Interviewer: Two sequences to start. The target is a DUF3019 domain-containing protein from Spongiibacter, possibly just one domain of it:
MKAVMATKVLIGCLSVSAWCYGAEPEQCLNWTVETHNSASKASSCAYYMRDKVSTRFLVQNQCESRVSGVFSYTREDAVRPLSVQAFDVEPGEVEEVANPCDEAGDWRIQVSQVSY
The binder is an antibody Fv, given as its heavy and light variable domains:
VH: QVQLQESGPGLVKPSETLSLTCTVSGGSISNSNYSWGWIRQPPGKGLEWIGSIDSNGNTKYNPSLKSRVTISVDTSKNQFSLKMNSMTAADTAVYYCARREISQFSIGTDEGPKGLDYWGQGTLVTVSS VL: QSALTQPPSVSGAPGQRVAISCTGSSANIGGDYAVHWYQQLPRTAPKLLIYGNTNRASGVPDRFSGSQSGTSASLVITGLQPEDEADYFCQSYDDSLKAKVFGTGTKVTVL

In silico complex, binder last:
């Protein structure tokens, strides 16, 4: 099982004019989501957890400055986050913010407090 | 304005397979922000969740029904469907299709888990010889 | 045995307050799974009233409010109106059943 899915969230100005620069740090962060079964080397799941899915959350800082923020993930139907993580990424770098192992990889994701 | 409409036979014989279709208008079933569900209600009784499907074809089923239920999507027709095998009199109910907003990424405020915000009118399915 | 239990009926006069309880367990409401509320007028489909324990759906009057505490949730209708006469269902997710579950339903009668 080597299927890898990546989902990007495009945040920012999609206008085609010169006044649409990525001035806000949220607008120059590139988020990637990967899913892996327990047989994958990228999976956070133990091999015996054949019915579990590893969901790897990655952020790439495409800004010119260091960016920090808070990343949280919550089960789809739950109210409170299962985990809250701080991230702090240098320009051009990619960071794995979280990699939960769970049944069905449907997560509600919140990114907040994003700043230079 | 999103509207959902169930269609299919109103009468099914015991042991046969129910096949229902939900047609979505005023919105796209391919929109990844939503999942599409089936719920049933026996006459004069409460509601039972059957299952759901998202725009990628990923399904979730009520484990009590999973062995005989299949939910599928047809993006070219903007429809999703329910098949339920081995029907019995206990399956007589009004069948509803419904929509749920699902979150992907939220920047800033998380609005929390969502409910079923649009429902079809429902279609009565009677299982009788 | 239903995962979410509601009183079969409640009643009130126009203008009064009624409350509908939804009693669950640690597998659902007590496990931090959200409660949603639906109104079902006679011979119609359910309509979403409250989602995520406390949030009113679009177009729902502010006389409807939801709350959650422990393993239970509550829907409160203040200023009861004749058009509020309907069946009301709570809904959550149950992690032991691995399914969305609906409450047993409550008929609200306006006297």
């Amino acid at each position: 099982m080597k299927a890898v899915m990546a989902t990007k969230v495009l945040i920012g100005c999609l206008s085609v004019s010169a006044w649409c620069y990525g001035a806000e740090p949220e607008q120059c962060l590139n988020w990637t989501v990967e899913t892996h079964n327990s047989a994958s080397k990228a999976s956070s799941c133990a091999y015996y957890m054949r019915d579990k899915v590893s969901t790897r959350f990655l952020v790439q800082n495409q800004c010119e400055s260091r960016v920090s923020g808070v990343f949280s993930y919550t089960r789809e139907d739950a109210v409170r986050p299962l985990s809250v993580q701080a991230f702090d990424v240098e320009p051009g770098e990619v960071e794995e913010v979280a990699n939960p192992c769970d049944e069905a990889g449907d997560w509600r994701i919140q990114v907040s407090q994003v700043s230079y | 304005q999103v509207q959902l409409q169930e269609s299919g036979p109103g009468l099914v014989k015991p042991s046969e397979t129910l096949s229902l279709t939900c047609t979505v208008s005023g919105g796209s079933i391919s929109n990844s922000n939503y999942s599409w569900g089936w719920i049933r209600q026996p006459p004069g009784k409460g509601l039972e969740w059957i299952g759901s499907i998202d725009s990628n074809g990923n399904t979730k089923y009520n484990p009590s029904l999973k062995s005989r239920v299949t939910i599928s999507v047809d993006t070219s027709k903007n429809q999703f469907s329910l098949k339920m095998n081995s029907m019995t009199a206990a399956d007589t109910a009004v069948y509803y299709c419904a929509r749920r907003e699902i979150s992907q990424f939220s920047i800033g405020t998380d609005e929390g888990p969502k409910g079923l915000d649009y429902w079809g009118q429902g279609t009565l399915v009677t299982v009788s010889s | 045995q239903s995962a979410l239990t509601q009183p079969p009926s409640v009643s009130g006069a126009p203008g009064q307050r009624v409350a509908i309880s939804c009693t669950g367990s640690s597998a659902n409401i007590g496990g931090d799974y959200a409660v949603h509320w639906y109104q079902q007028l006679p011979r119609t489909a359910p309509k979403l009233l409250i989602y995520g324990n406390t949030n009113r759906a679009s177009g729902v009057p502010d006389r409807f409010s939801g709350s959650q505490s422990g393993t239970s949730a509550s829907l409160v209708i203040t200023g009861l109106q004749p058009e509020d006469e309907a069946d009301y269902f709570c809904q959550s997710y149950d992690d032991s059943l691995k399914a969305k579950v609906f409450g047993t339903g409550t008929k609200v009668t306006v006297l």
Residues are numbered sequentially along each chain, not by an antibody scheme. Where does the antibody sit?

Designer: On a surface that is part greasy, part charged. Target strands supply W31, V33, F57, F71 and the stretch from W107 to S112. Loops add acidic E76 and D77, then A78, V79 and R80, with E103 and D106 nearby. The heavy chain's third loop lies along the strand: the backbones of Q104, S106 and G108 hydrogen-bond with the backbone of target I109 and V111, while F105 rests on W31 and I109. Heavy K60 and R100 pair with target acids, and heavy D110 pairs with target R108. On the light chain, D32, Y33 and A34 meet the 77–80 loop, and K98 and K100 form salt bridges with E103 and D77. All of this is modelled, as is every effect we discuss; nothing has been checked at the bench.

Interviewer: The first mutant has one light-chain replacement, D to N at position 32, in the first loop. How does it fare?

Designer: It is predicted to be beneficial, so N32 joins the baseline. D32 makes a salt bridge with target R80, and its side chain hydrogen-bonds to the backbone of V79 and R80. N32 gives up the salt bridge and the side-chain bond to V79, but keeps the one to R80's backbone, the packing on both residues and the backbone pairing with V79. The contact list alone doesn't explain a gain. One possible inference is that a neutral amide pays less than a charged acid for leaving water.

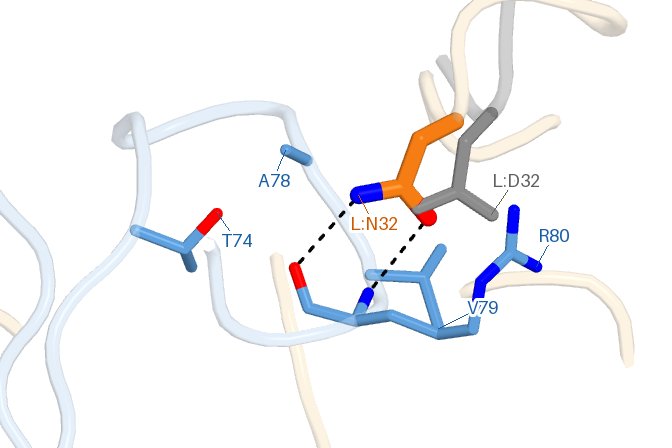
Light D32N, drawn with target residues T74, A78, V79 and R80; the old side chain is gray, the new one orange and the target blue. The close-ups each come from a single predicted structure, whose polar contacts are dashed; some don't hold up in repeat predictions, and the text doesn't count them.

Interviewer: Next, heavy Q to R at position 104, in the third loop.

Designer: The predicted effect is positive, and R104 is carried forward. Q104 touches the target only through its backbone, paired with I109. R104 keeps that pairing, and its side chain now packs on target D106 and forms a salt bridge with it. The likely reason is simple charge matching: a positive side chain beside an acid that the glutamine left unused.

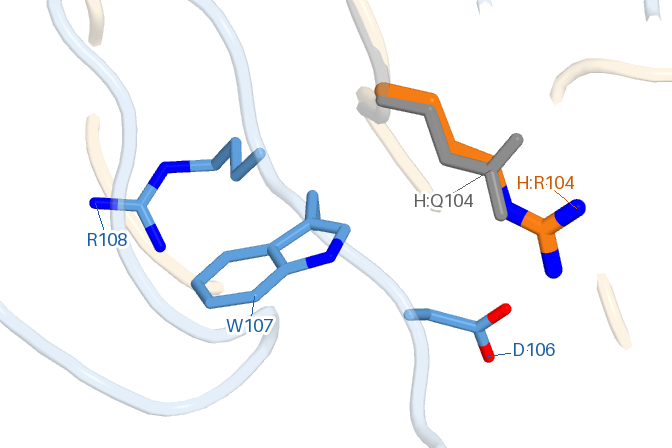
Heavy Q104R, drawn with target residues D106, W107 and R108.

Interviewer: Two positions along, heavy S to W at position 106. Does the bigger side chain find anything to hold?

Designer: No, and the replacement is predicted to be deleterious; the baseline keeps S106. The backbone bonds with target I109 and V111 are there before and after, but the indole adds no contact of its own. I infer that its bulk is a burden at a position whose work is done by the backbone.

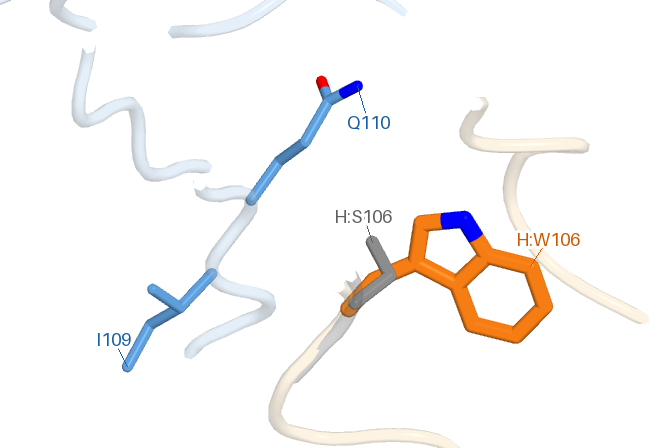
Heavy S106W, drawn with target residues I109 and Q110.

Interviewer: Now the light chain's second loop: N to Q at position 53.

Designer: That one is predicted to be neutral, and N53 stays. The asparagine only grazes target V79, whereas the longer glutamine packs against it. A polar side chain probably gains little from touching a greasy valine.

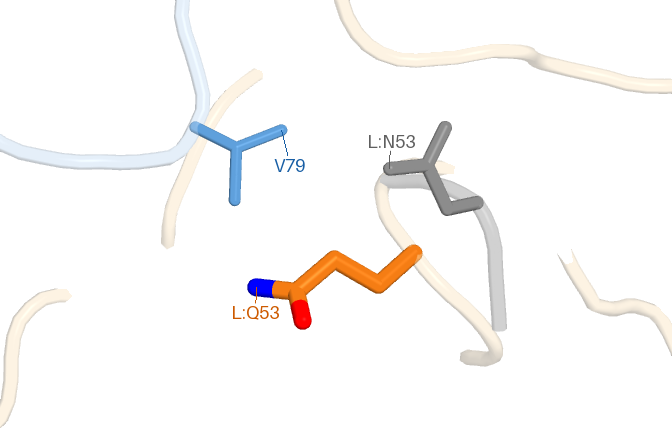
Light N53Q, drawn with target residue V79.

Interviewer: The next mutant carries two heavy-chain replacements, S to K at position 103 and F to W at position 105. What happens?

Designer: Together they are predicted to stabilize the complex, and both enter the baseline. The visible change is at 105. F105 packs on target W31, I109 and V111; W105 keeps all three and adds V33, F57 and F71. A larger aromatic surface against a greasy patch is a reasonable explanation. K103, like S103, makes only slight contact with target R108, and two positive charges offer each other no attraction. Still, the pair was modelled together, so the gain can't be assigned to the tryptophan alone.

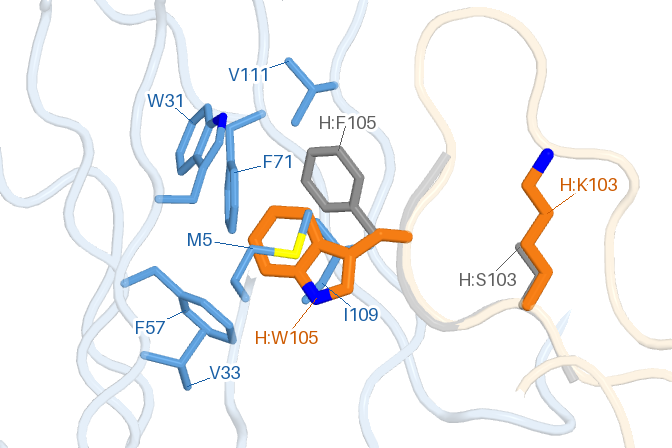
Heavy S103K and F105W, drawn with target residues M5, W31, V33, F57, F71, I109 and V111.

Interviewer: Another pair: heavy I to L at position 107, and light D to N at position 95, in the light chain's third loop.

Designer: The pair is predicted to be tolerated, with no real change, so neither is kept. I107 packs on target E26, while L107 turns up against V111 instead. Light D95 sits near target E103, acid beside acid, and N95 removes that repulsion but makes no steady contact. Heavy D110 also loses its packing on target R108. Small gains and losses may cancel, though the pair can't tell us which matter.

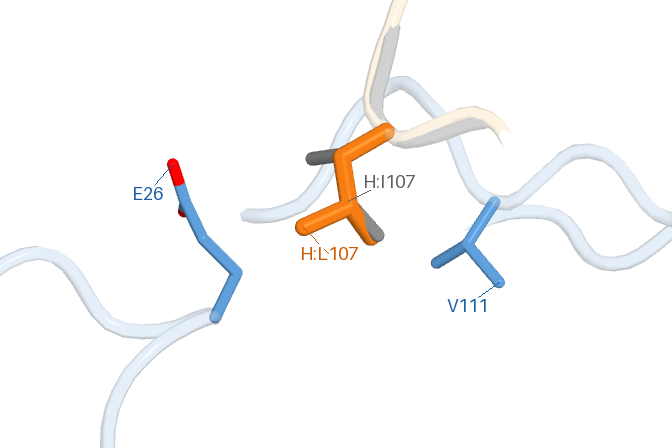
Heavy I107L, from the mutant that also carries light D95N, drawn with target residues E26 and V111.

Interviewer: Heavy 106 again, this time S to E. Could an acid do something there?

Designer: It is predicted to be strongly damaging, and S106 remains. The backbone bonds to target I109 and V111 survive, yet the glutamate side chain gains no partner, and heavy D110 no longer packs on R108. An unpaired charge near the interface is a plausible cost, but the contacts don't fully account for so large a drop.

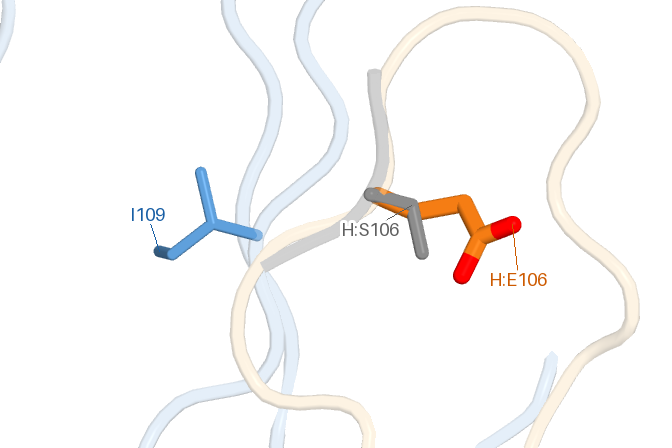
Heavy S106E, drawn with target residue I109.

Interviewer: What about heavy K to R at position 60, in the second loop?

Designer: The computed ranking hardly moves: neutral, and K60 stays. The lysine forms salt bridges with target E76 and D106; the arginine keeps only the one with D106. Both carry the same positive charge, which probably explains why so little changes.

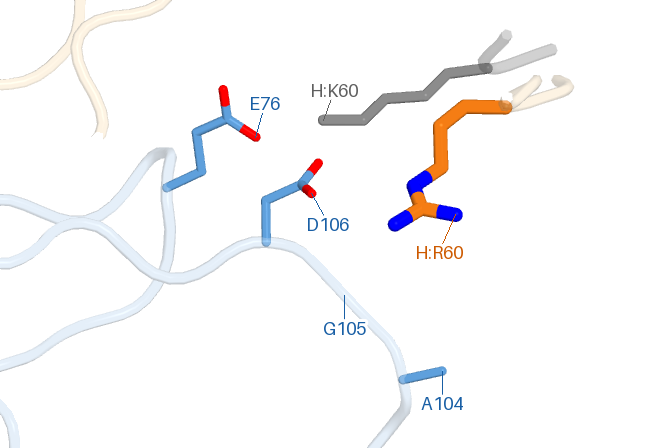
Heavy K60R, drawn with target residues E76, A104, G105 and D106.

Interviewer: And heavy D to Y at position 110, facing R108?

Designer: This mutant is predicted to destabilize the complex, so D110 stays. The aspartate packs on target R108 and Q110 and forms a salt bridge with R108. Y110 still packs on Q110, and its side chain hydrogen-bonds to R108 and to the backbone of V79, but the salt bridge is gone. I infer that the neutral hydroxyl doesn't make up for the lost negative charge.

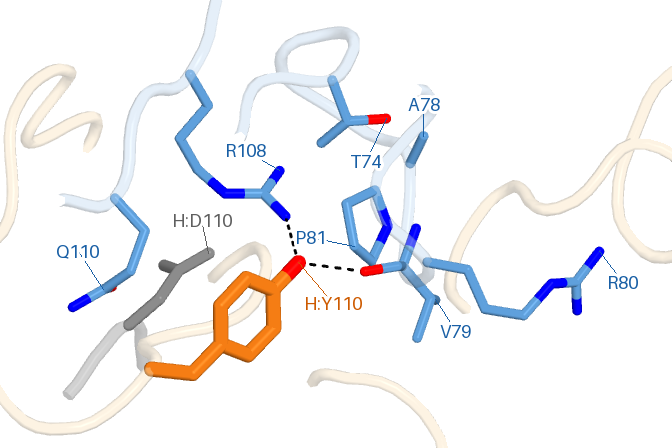
Heavy D110Y, drawn with target residues T74, A78, V79, R80, P81, R108 and Q110.

Interviewer: Heavy 106 once more, S to M: flexible, greasy and uncharged.

Designer: The predicted effect is negative here too, and the serine is retained. Unlike the tryptophan and glutamate, M106 does gain a side-chain contact, packing on target R108. The backbone bonds persist, but heavy D110 loses its own packing on R108. The new contact may simply displace a better one.

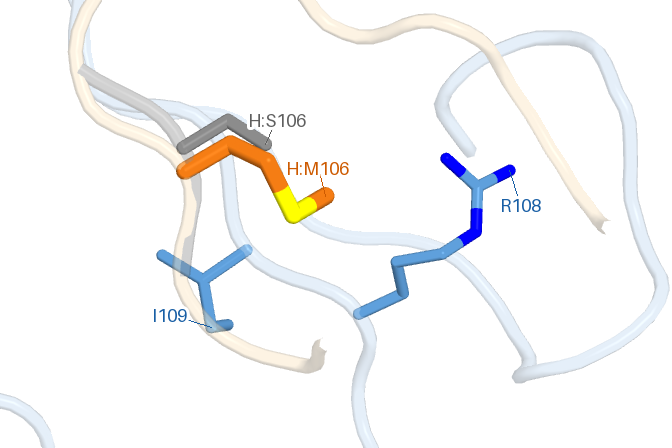
Heavy S106M, drawn with target residues R108 and I109.

Interviewer: A double mutant next: heavy I to M at position 107 with heavy D to E at position 110.

Designer: As a pair they are predicted to be deleterious, and neither is adopted. M107 packs on target V111 rather than E26. E110 keeps the salt bridge with R108 and the packing on Q110, but no longer packs on R108. So the charge is preserved and the result still falls. The longer acid may fit less snugly, but the methionine could equally be to blame.

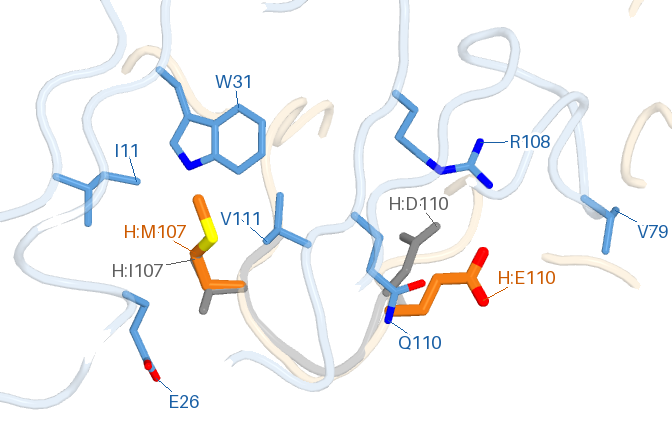
Heavy I107M and D110E, drawn with target residues I11, E26, W31, V79, R108, Q110 and V111.

Interviewer: Then heavy W to Y at position 105, together with light D to E at position 95.

Designer: Predicted to be damaging, so the baseline holds. W105 packs on six target residues; Y105 keeps W31, I109 and V111 but loses V33, F57 and F71. Light E95, still an acid, has no steady contact, and heavy D110 loses its packing on R108. The smaller, more polar ring is the likelier cause, though the pairing leaves that unproven.

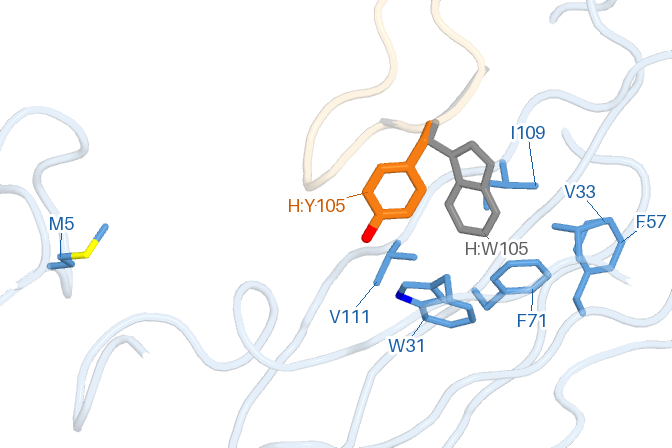
Heavy W105Y, from the mutant that also carries light D95E, drawn with target residues M5, W31, V33, F57, F71, I109 and V111.

Interviewer: And heavy W to F at position 105 with light N to D at position 32, which puts the starting residues back at both places?

Designer: The model expects a weaker complex, and W105 and N32 both stay. F105 loses the same three contacts, V33, F57 and F71. D32 regains its salt bridge with target R80, and heavy D110 again loses its packing on R108. The extra salt bridge evidently doesn't rescue the pair, which fits a need for aromatic bulk at 105, but the two effects can't be separated.

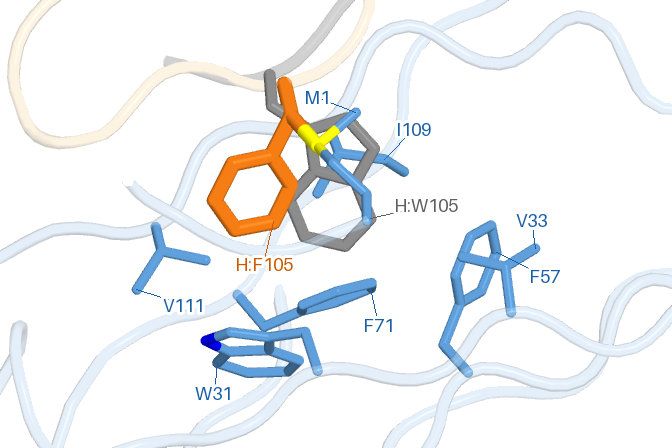
Heavy W105F, from the mutant that also carries light N32D, drawn with target residues M1, W31, V33, F57, F71, I109 and V111.

Interviewer: Now heavy P to F at position 113, near the end of the third loop.

Designer: It is predicted to be severely destabilizing, and P113 is kept. The proline packs on target D77, A78 and R108. For F113 the model settles on no reliable placement, so its contacts can't be read. A bulky ring may not fit where the compact proline does, but that is only an inference.

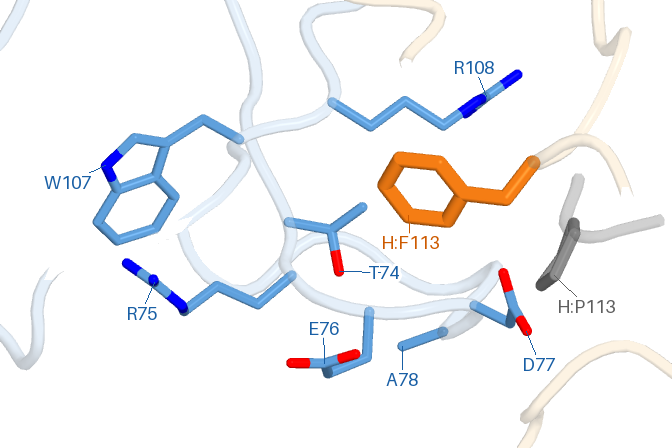
Heavy P113F, drawn with target residues T74, R75, E76, D77, A78, W107 and R108.

Interviewer: Which design stands as the best overall?

Designer: The baseline with four replacements: light N32 and heavy R104, K103 and W105. It is predicted to be far better than the starting antibody, and its modelled interface is confident. Its sequence is:
VH: QVQLQESGPGLVKPSETLSLTCTVSGGSISNSNYSWGWIRQPPGKGLEWIGSIDSNGNTKYNPSLKSRVTISVDTSKNQFSLKMNSMTAADTAVYYCARREIKRWSIGTDEGPKGLDYWGQGTLVTVSS VL: QSALTQPPSVSGAPGQRVAISCTGSSANIGGNYAVHWYQQLPRTAPKLLIYGNTNRASGVPDRFSGSQSGTSASLVITGLQPEDEADYFCQSYDDSLKAKVFGTGTKVTVL

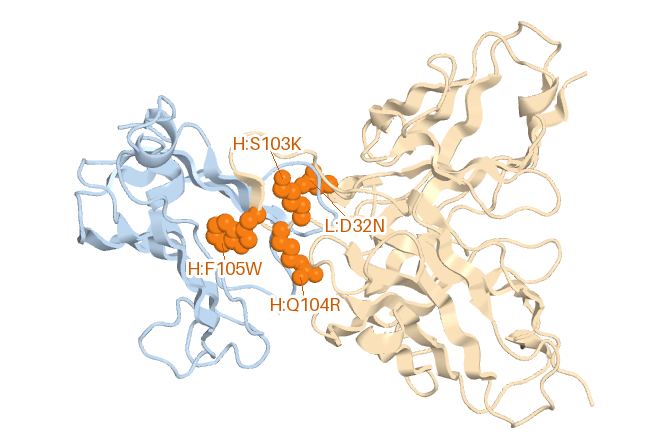
The whole final complex, with the target pale blue, the binder pale orange and the side chains that differ from the start shown as orange spheres.

Interviewer: So what does this target want from a binder?

Designer: The predictions favor a heavy third loop that pairs its backbone with target I109 and V111 and places a large aromatic at 105 over W31, V33, F57 and F71. Tryptophan looks best there, although every test of that position included a second replacement. At 106 they favor a small residue: tryptophan, methionine and glutamate all score worse, glutamate by far the most. Positive side chains suit the acids: R104 gains D106, and at 60 either lysine or arginine will do. Opposite R108, they favor aspartate at 110; tyrosine does worse, and glutamate remains uncertain because it came with another replacement. Keep the compact proline at 113. On the light chain, asparagine at 32 is preferred to aspartate despite the lost salt bridge, a reminder that counting charge pairs isn't enough. What to avoid, then, is bulk or an unpaired charge at 106, a smaller ring at 105, and a large aromatic at 113.